Designing an antibody against ParE

A tryptophan on a strand, beside helices bearing both charged and hydrophobic side chains, marks this site on the plasmid stabilization system protein ParE from Epilithonimonas. The binder is an antibody Fv. All structures and binding outcomes here are computed, and none is measured.

Target sequence: MEIEIVWTDRAEKGLFKTIEYLKSNWTKKEILRLEDNIHKFIERIKLQPSLYPKTIRFKHLHKGMVDENNYIVYKINPKKKQIVIINFRDGKQKSIY

Starting antibody: VH: EVKLEESGGGLVQPGGSMKLSCATSGFKFRDYNMDWVRQSPEKGLEWVAEIRDGLHRGATYYAESVKGRFTISRDDSKRRVYLQMNTLRAEDTGIYYCTGGKGFLNWFQYWGQGTLVTVSA VL: DVVMTQTPLSLPVSLGNQASISCRSSQSLLFDNGNNYLHWYLQKPGQSPKLLIYKASNRFSGVPDRFSGSGSGTDFTLKISRVEAEDLGVYFCSQSFDWAITFGSGTKLEIK

Antibody residues are labelled heavy or light and numbered sequentially along each chain. Each round modifies the reference, the best design so far, and is judged against it.

Round 1. Problem: Is heavy His56→Ser something I'd regret ordering? Solution: Probably; predicted binding gets much worse. In the reference, this CDR-H2 histidine hydrogen-bonds to the target's Glu35. The variant has no reliable modelled pose, so its contacts are unknown. Serine can also donate a hydrogen bond, but may be too short to reach the carboxylate.

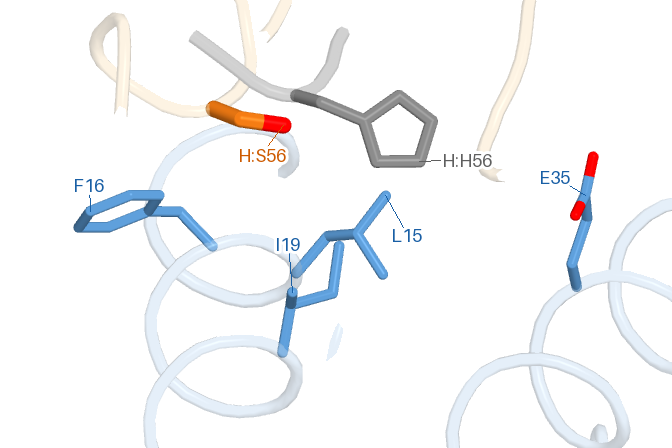
Heavy His56→Ser near the target's Leu15, Phe16, Ile19 and Glu35, with the old side chain gray, the new one orange and target residues blue. Throughout, dashed lines are the polar contacts of just the one model drawn; the text goes by what most predictions agree on, which may be fewer bonds.

Round 2. Problem: Is there any binding benefit from heavy Leu55→Ser? Solution: None; it is a large predicted liability. This CDR-H2 leucine rests against the target's Trp7 and Leu15, and without it the antibody cannot be placed with confidence. A small, polar serine presumably leaves that hydrophobic patch poorly covered.

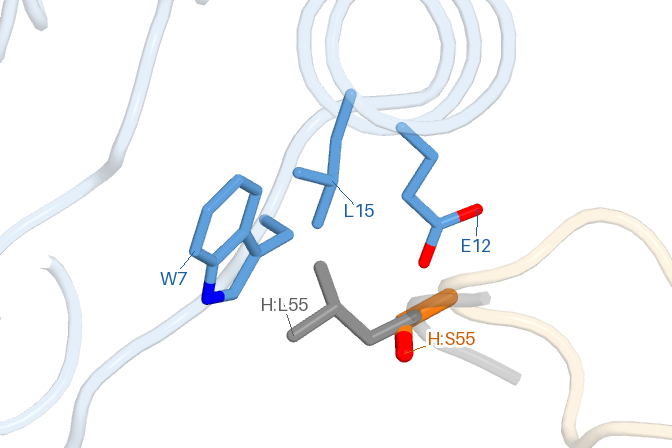
Heavy Leu55→Ser beside the target's Trp7, Glu12 and Leu15.

Round 3. Problem: Does heavy Arg57→Lys make the association less stable? Solution: Yes, the modelled association weakens. The CDR-H2 arginine forms salt bridges with the target's Asp9 and Glu12 and lies against Glu12, Lys13 and Phe16. Lysine keeps all of these contacts, so they do not explain the loss. Arginine's flat guanidinium group may simply fit this surface better.

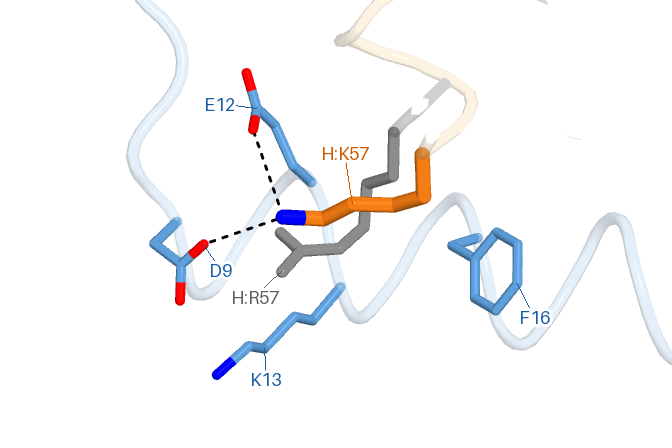
Heavy Arg57→Lys with the target's Asp9, Glu12, Lys13 and Phe16.

Round 4. Problem: With heavy Arg57→Phe, heavy Asn106→Thr and light Phe31→Tyr, is binding tightened or loosened? Solution: Greatly loosened, by the look of the prediction. Phenylalanine cannot make the arginine's salt bridges. In the reference, heavy Asn106 in CDR-H3 only grazes the target's Leu32, while light Phe31 in CDR-L1 covers the target's Lys29, Leu32 and Arg33. No dependable pose emerges, and the blame cannot be divided among the changes.

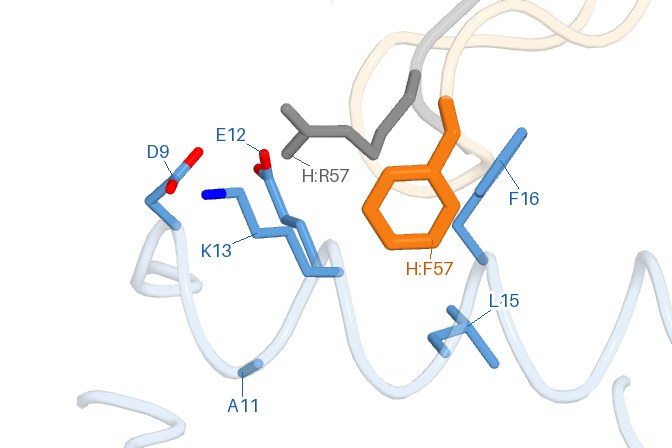
Heavy Arg57→Phe, laid onto the reference pose, near the target's Asp9, Ala11, Glu12, Lys13, Leu15 and Phe16.

Round 5. Problem: What is the call on heavy Arg57→His: keep, cut or indifferent? Solution: Cut; predicted binding worsens sharply, and the pose is uncertain. Histidine is shorter than arginine and mostly neutral, so it is probably a poor partner for the target's Asp9 and Glu12.

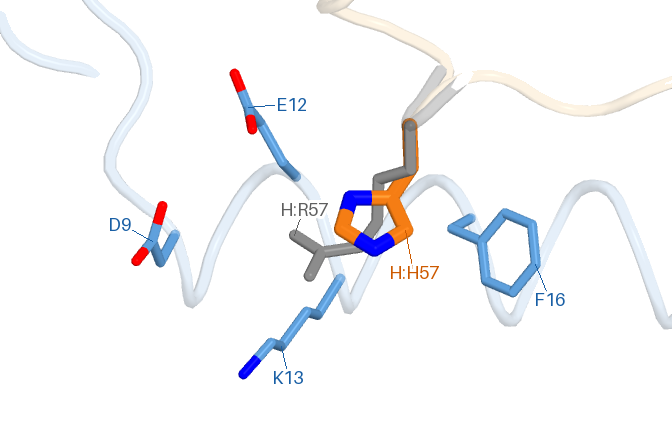
Heavy Arg57→His among the target's Asp9, Glu12, Lys13 and Phe16.

Round 6. Problem: Could heavy Arg57→Ile boost affinity for the target? Solution: No, it is expected to reduce binding greatly, again with no trustworthy pose. Isoleucine could offer the target's Phe16 a hydrophobic surface, but has no charge for the neighbouring acids. Together, the variants suggest that this position wants a long, positive side chain, preferably arginine.

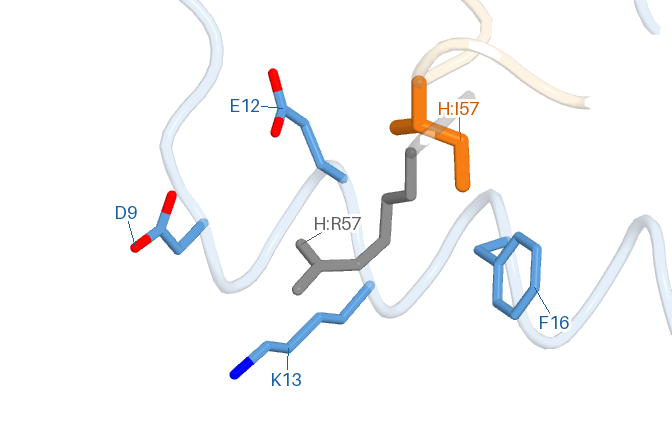
Heavy Arg57→Ile alongside the target's Asp9, Glu12, Lys13 and Phe16.

Round 7. Problem: Would I regret ordering light Asp32→Leu? Solution: Probably; computed binding falls steeply. This CDR-L1 aspartate forms a salt bridge with the target's Arg33. The variant's placement is unresolved, but leucine is similar in shape and uncharged, which points to the lost charge pairing as the likely cause.

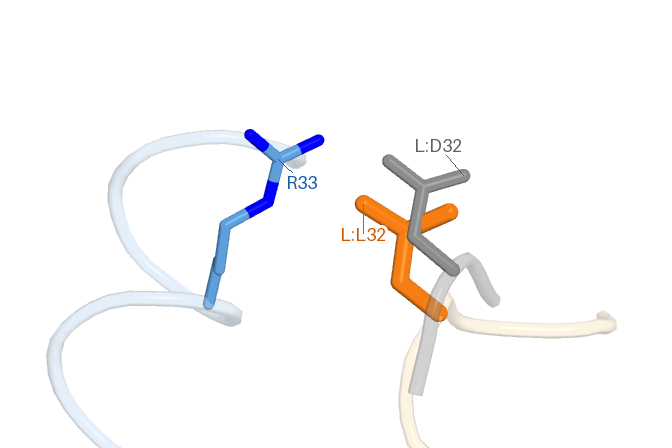
Light Asp32→Leu opposite the target's Arg33.

Round 8. Problem: Does binding benefit from heavy Gly54→Ala, heavy Leu55→Lys and light Ser96→Tyr together? Solution: No, the set is a predicted liability. In the reference, the CDR-H2 glycine brushes the target's Glu12, the leucine covers its Trp7 and Leu15, and the CDR-L3 serine makes a backbone hydrogen bond with its Lys28. Putting a charge on the hydrophobic patch may be costly, but the pose is unreliable and no change is isolated.

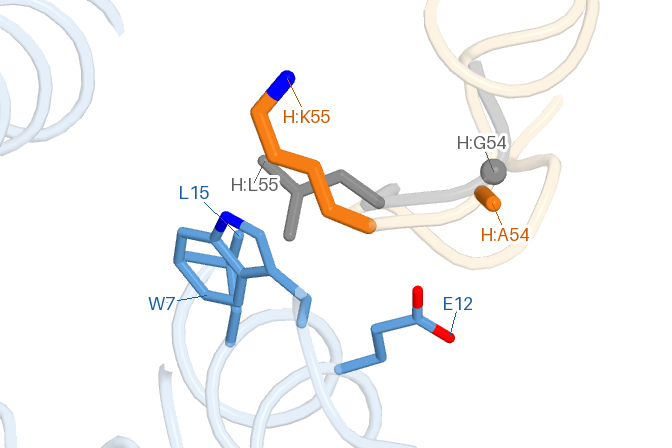
Heavy Leu55→Lys and heavy Gly54→Ala near the target's Trp7, Glu12 and Leu15.

Round 9. Problem: Does light Asp98→Glu make the complex less stable? Solution: Yes, predicted stability drops. Both residues hold the target's Lys28 through a backbone hydrogen bond from CDR-L3. Elsewhere, heavy Leu55 replaces heavy Arg57 in packing against the target's Glu12, and light Tyr37 meets the target's Leu32. These shifts give no clear reason for the drop.

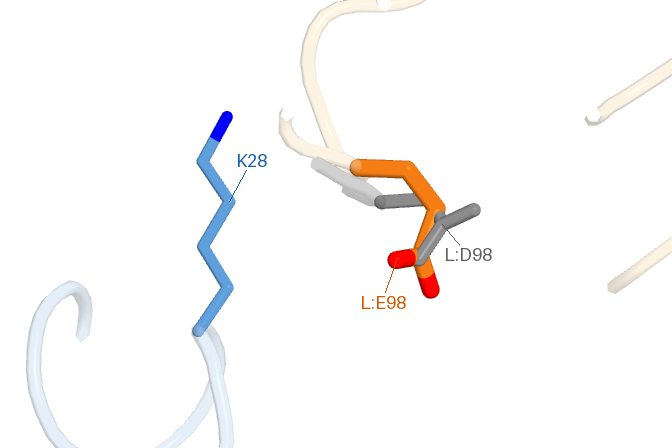
Light Asp98→Glu next to the target's Lys28.

Round 10. Problem: With light Phe97→Leu, is binding tightened or loosened? Solution: Tightened, according to the prediction, and this variant becomes the reference. Like phenylalanine, the CDR-L3 leucine leans on the target's Lys29. Light Trp99 gains contact with the target's Thr27, while light Asn33 loses its hydrogen bond and packing with the target's Asp36. A smaller hydrophobic group may let the loop settle better against lysine's hydrocarbon stem.

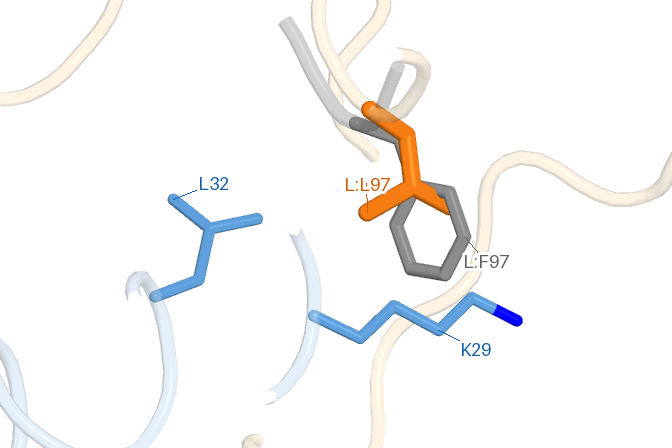
Light Phe97→Leu by the target's Lys29 and Leu32.

Round 11. Problem: Keep, cut or indifferent on light Phe31→Leu? Solution: Keep; predicted binding improves, and the change joins light Leu97 in the reference. Leucine preserves the ring's contacts with the target's Lys29, Leu32 and Arg33. Heavy Phe104 gains packing against the target's Leu15 and Ile38, and heavy Asn106 against its Leu32. In exchange, heavy Arg57 stops packing against the target's Glu12 and Lys13, and heavy Thr60 loses a backbone hydrogen bond with its Lys23. Less bulk in CDR-L1 perhaps helps CDR-H3 seat on hydrophobic surface.

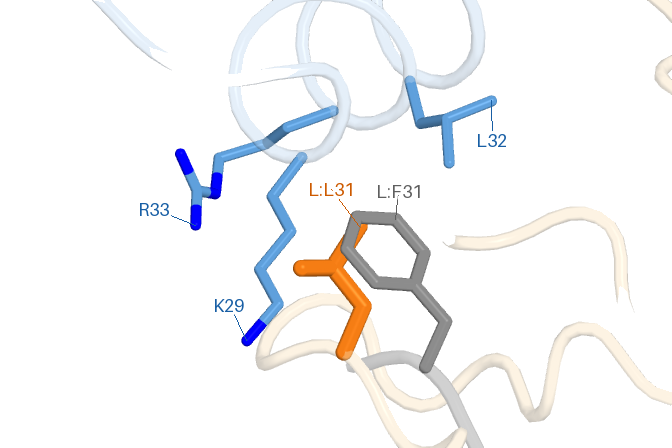
Light Phe31→Leu against the target's Lys29, Leu32 and Arg33.

Round 12. Problem: Could light Tyr37→Thr boost affinity? Solution: No, it is expected to reduce binding. The CDR-L1 tyrosine touches the target's Leu32, whereas threonine, probably too short, makes no lasting contact. Heavy Phe104 also loses packing against the target's Leu15 and Ile38. Gains elsewhere, including a hydrogen bond from heavy Asn106 to the target's Lys28, apparently fail to compensate.

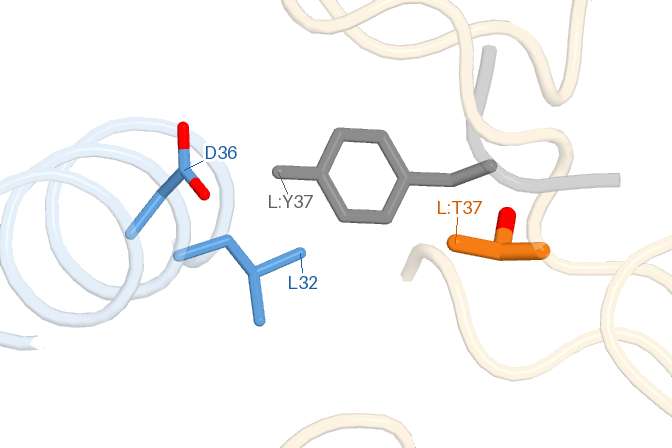
Light Tyr37→Thr near the target's Leu32 and Asp36.

Round 13. Problem: Are heavy Phe104→Pro, light Leu31→Tyr and light Leu97→Gln a combination I'd regret ordering? Solution: Probably; modelled binding gets far worse. The CDR-H3 phenylalanine spans the target's Trp7, Leu15, Glu35 and Ile38, but proline reaches only Glu35. Light Tyr31 keeps leucine's contacts and adds a hydrogen bond to the backbone of the target's Lys29, which light Gln97 still touches. Light Asn35 loses its hydrogen bond to the target's Asp36. The missing phenyl ring is a plausible culprit, though that change is never tested alone.

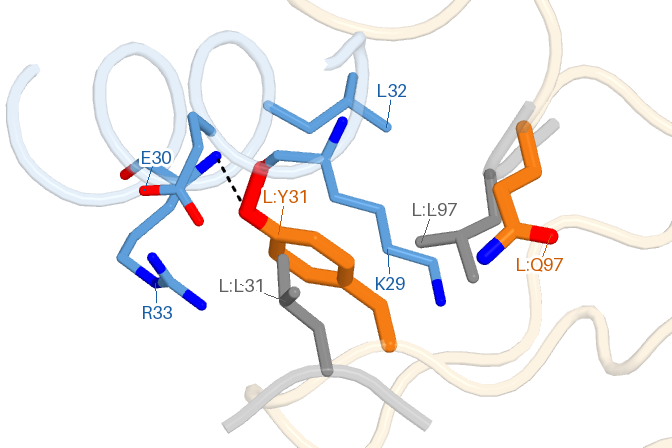
Light Leu31→Tyr and light Leu97→Gln with the target's Lys29, Glu30, Leu32 and Arg33.

Round 14. Problem: Any binding benefit from light Tyr37→Phe? Solution: None; it is a predicted liability. The ring still meets the target's Leu32. Light Lys55 gains a salt bridge with the target's Asp36, but heavy Lys102 comes close to the target's like-charged Lys46. Since threonine also does worse, both tyrosine's ring and its hydroxyl may matter, although the reference shows no hydrogen bond from that hydroxyl to the target.

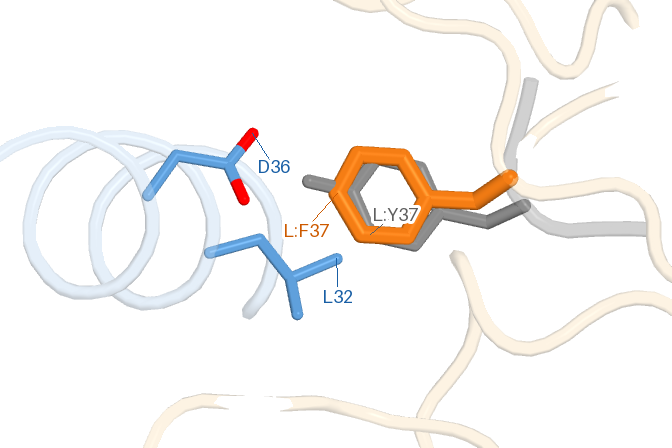
Light Tyr37→Phe beside the target's Leu32 and Asp36.

Round 15. Problem: Do heavy Gly54→Tyr, heavy Lys102→Asp and light Ser96→Thr make the association less stable? Solution: No, it is predicted to become more stable, and all three are kept. Tyrosine lies against the target's Glu12, which glycine hardly reaches. In CDR-H3, aspartate skims the target's His39, where lysine has no steady contact. Threonine retains the backbone hydrogen bond with the target's Lys28. Heavy His56 and Phe104 gain contact with the target's Ile19 and Ile42, respectively, and heavy Tyr61 trades packing for a hydrogen bond with its Lys23. Heavy Arg57 loses its salt bridge with the target's Asp9, and light Leu31 its contact with the target's Leu32. Added packing and less positive charge may both help, but the credit belongs to the set.

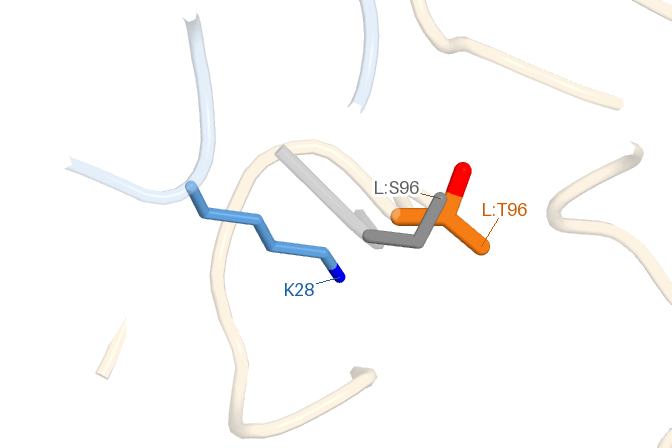
Light Ser96→Thr at the target's Lys28.

The design from round 15 is the best overall, with a confidently modelled interface and far better predicted binding than the start. It carries heavy Tyr54 and Asp102, and light Leu31, Thr96 and Leu97.

Final antibody: VH: EVKLEESGGGLVQPGGSMKLSCATSGFKFRDYNMDWVRQSPEKGLEWVAEIRDYLHRGATYYAESVKGRFTISRDDSKRRVYLQMNTLRAEDTGIYYCTGGDGFLNWFQYWGQGTLVTVSA VL: DVVMTQTPLSLPVSLGNQASISCRSSQSLLLDNGNNYLHWYLQKPGQSPKLLIYKASNRFSGVPDRFSGSGSGTDFTLKISRVEAEDLGVYFCSQTLDWAITFGSGTKLEIK

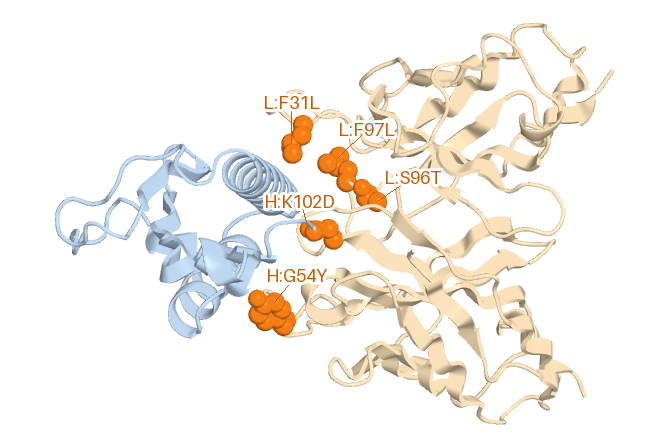
The final complex, with the target pale blue, the antibody pale orange and side chains that differ from the start as orange spheres.

What does this target want? The predictions favor hydrophobic cover for its Trp7 and Leu15 from heavy Leu55 and Phe104, the latter extending to its Ile38 and Ile42. Its charged residues take complementary partners: Glu12 pairs with heavy Arg30, Glu35 with heavy Arg52 and His56, and Arg33 with light Asp32. Arginine is the best residue tried at heavy 57, even though it finally contacts only the target's Phe16.

On the light chain, the predictions prefer leucine to phenylalanine at 31 and 97, against the target's Lys29. They also favor tyrosine at 37, which ends up touching the target's Leu32 and hydrogen-bonding to its Asp36. Light Thr96 and Asp98 hold the target's Lys28 through backbone hydrogen bonds. The computed results argue against serine at heavy 55 or 56, against removing the charge at heavy 57 or light 32, and against assuming that swaps such as arginine to lysine, aspartate to glutamate or tyrosine to phenylalanine come free.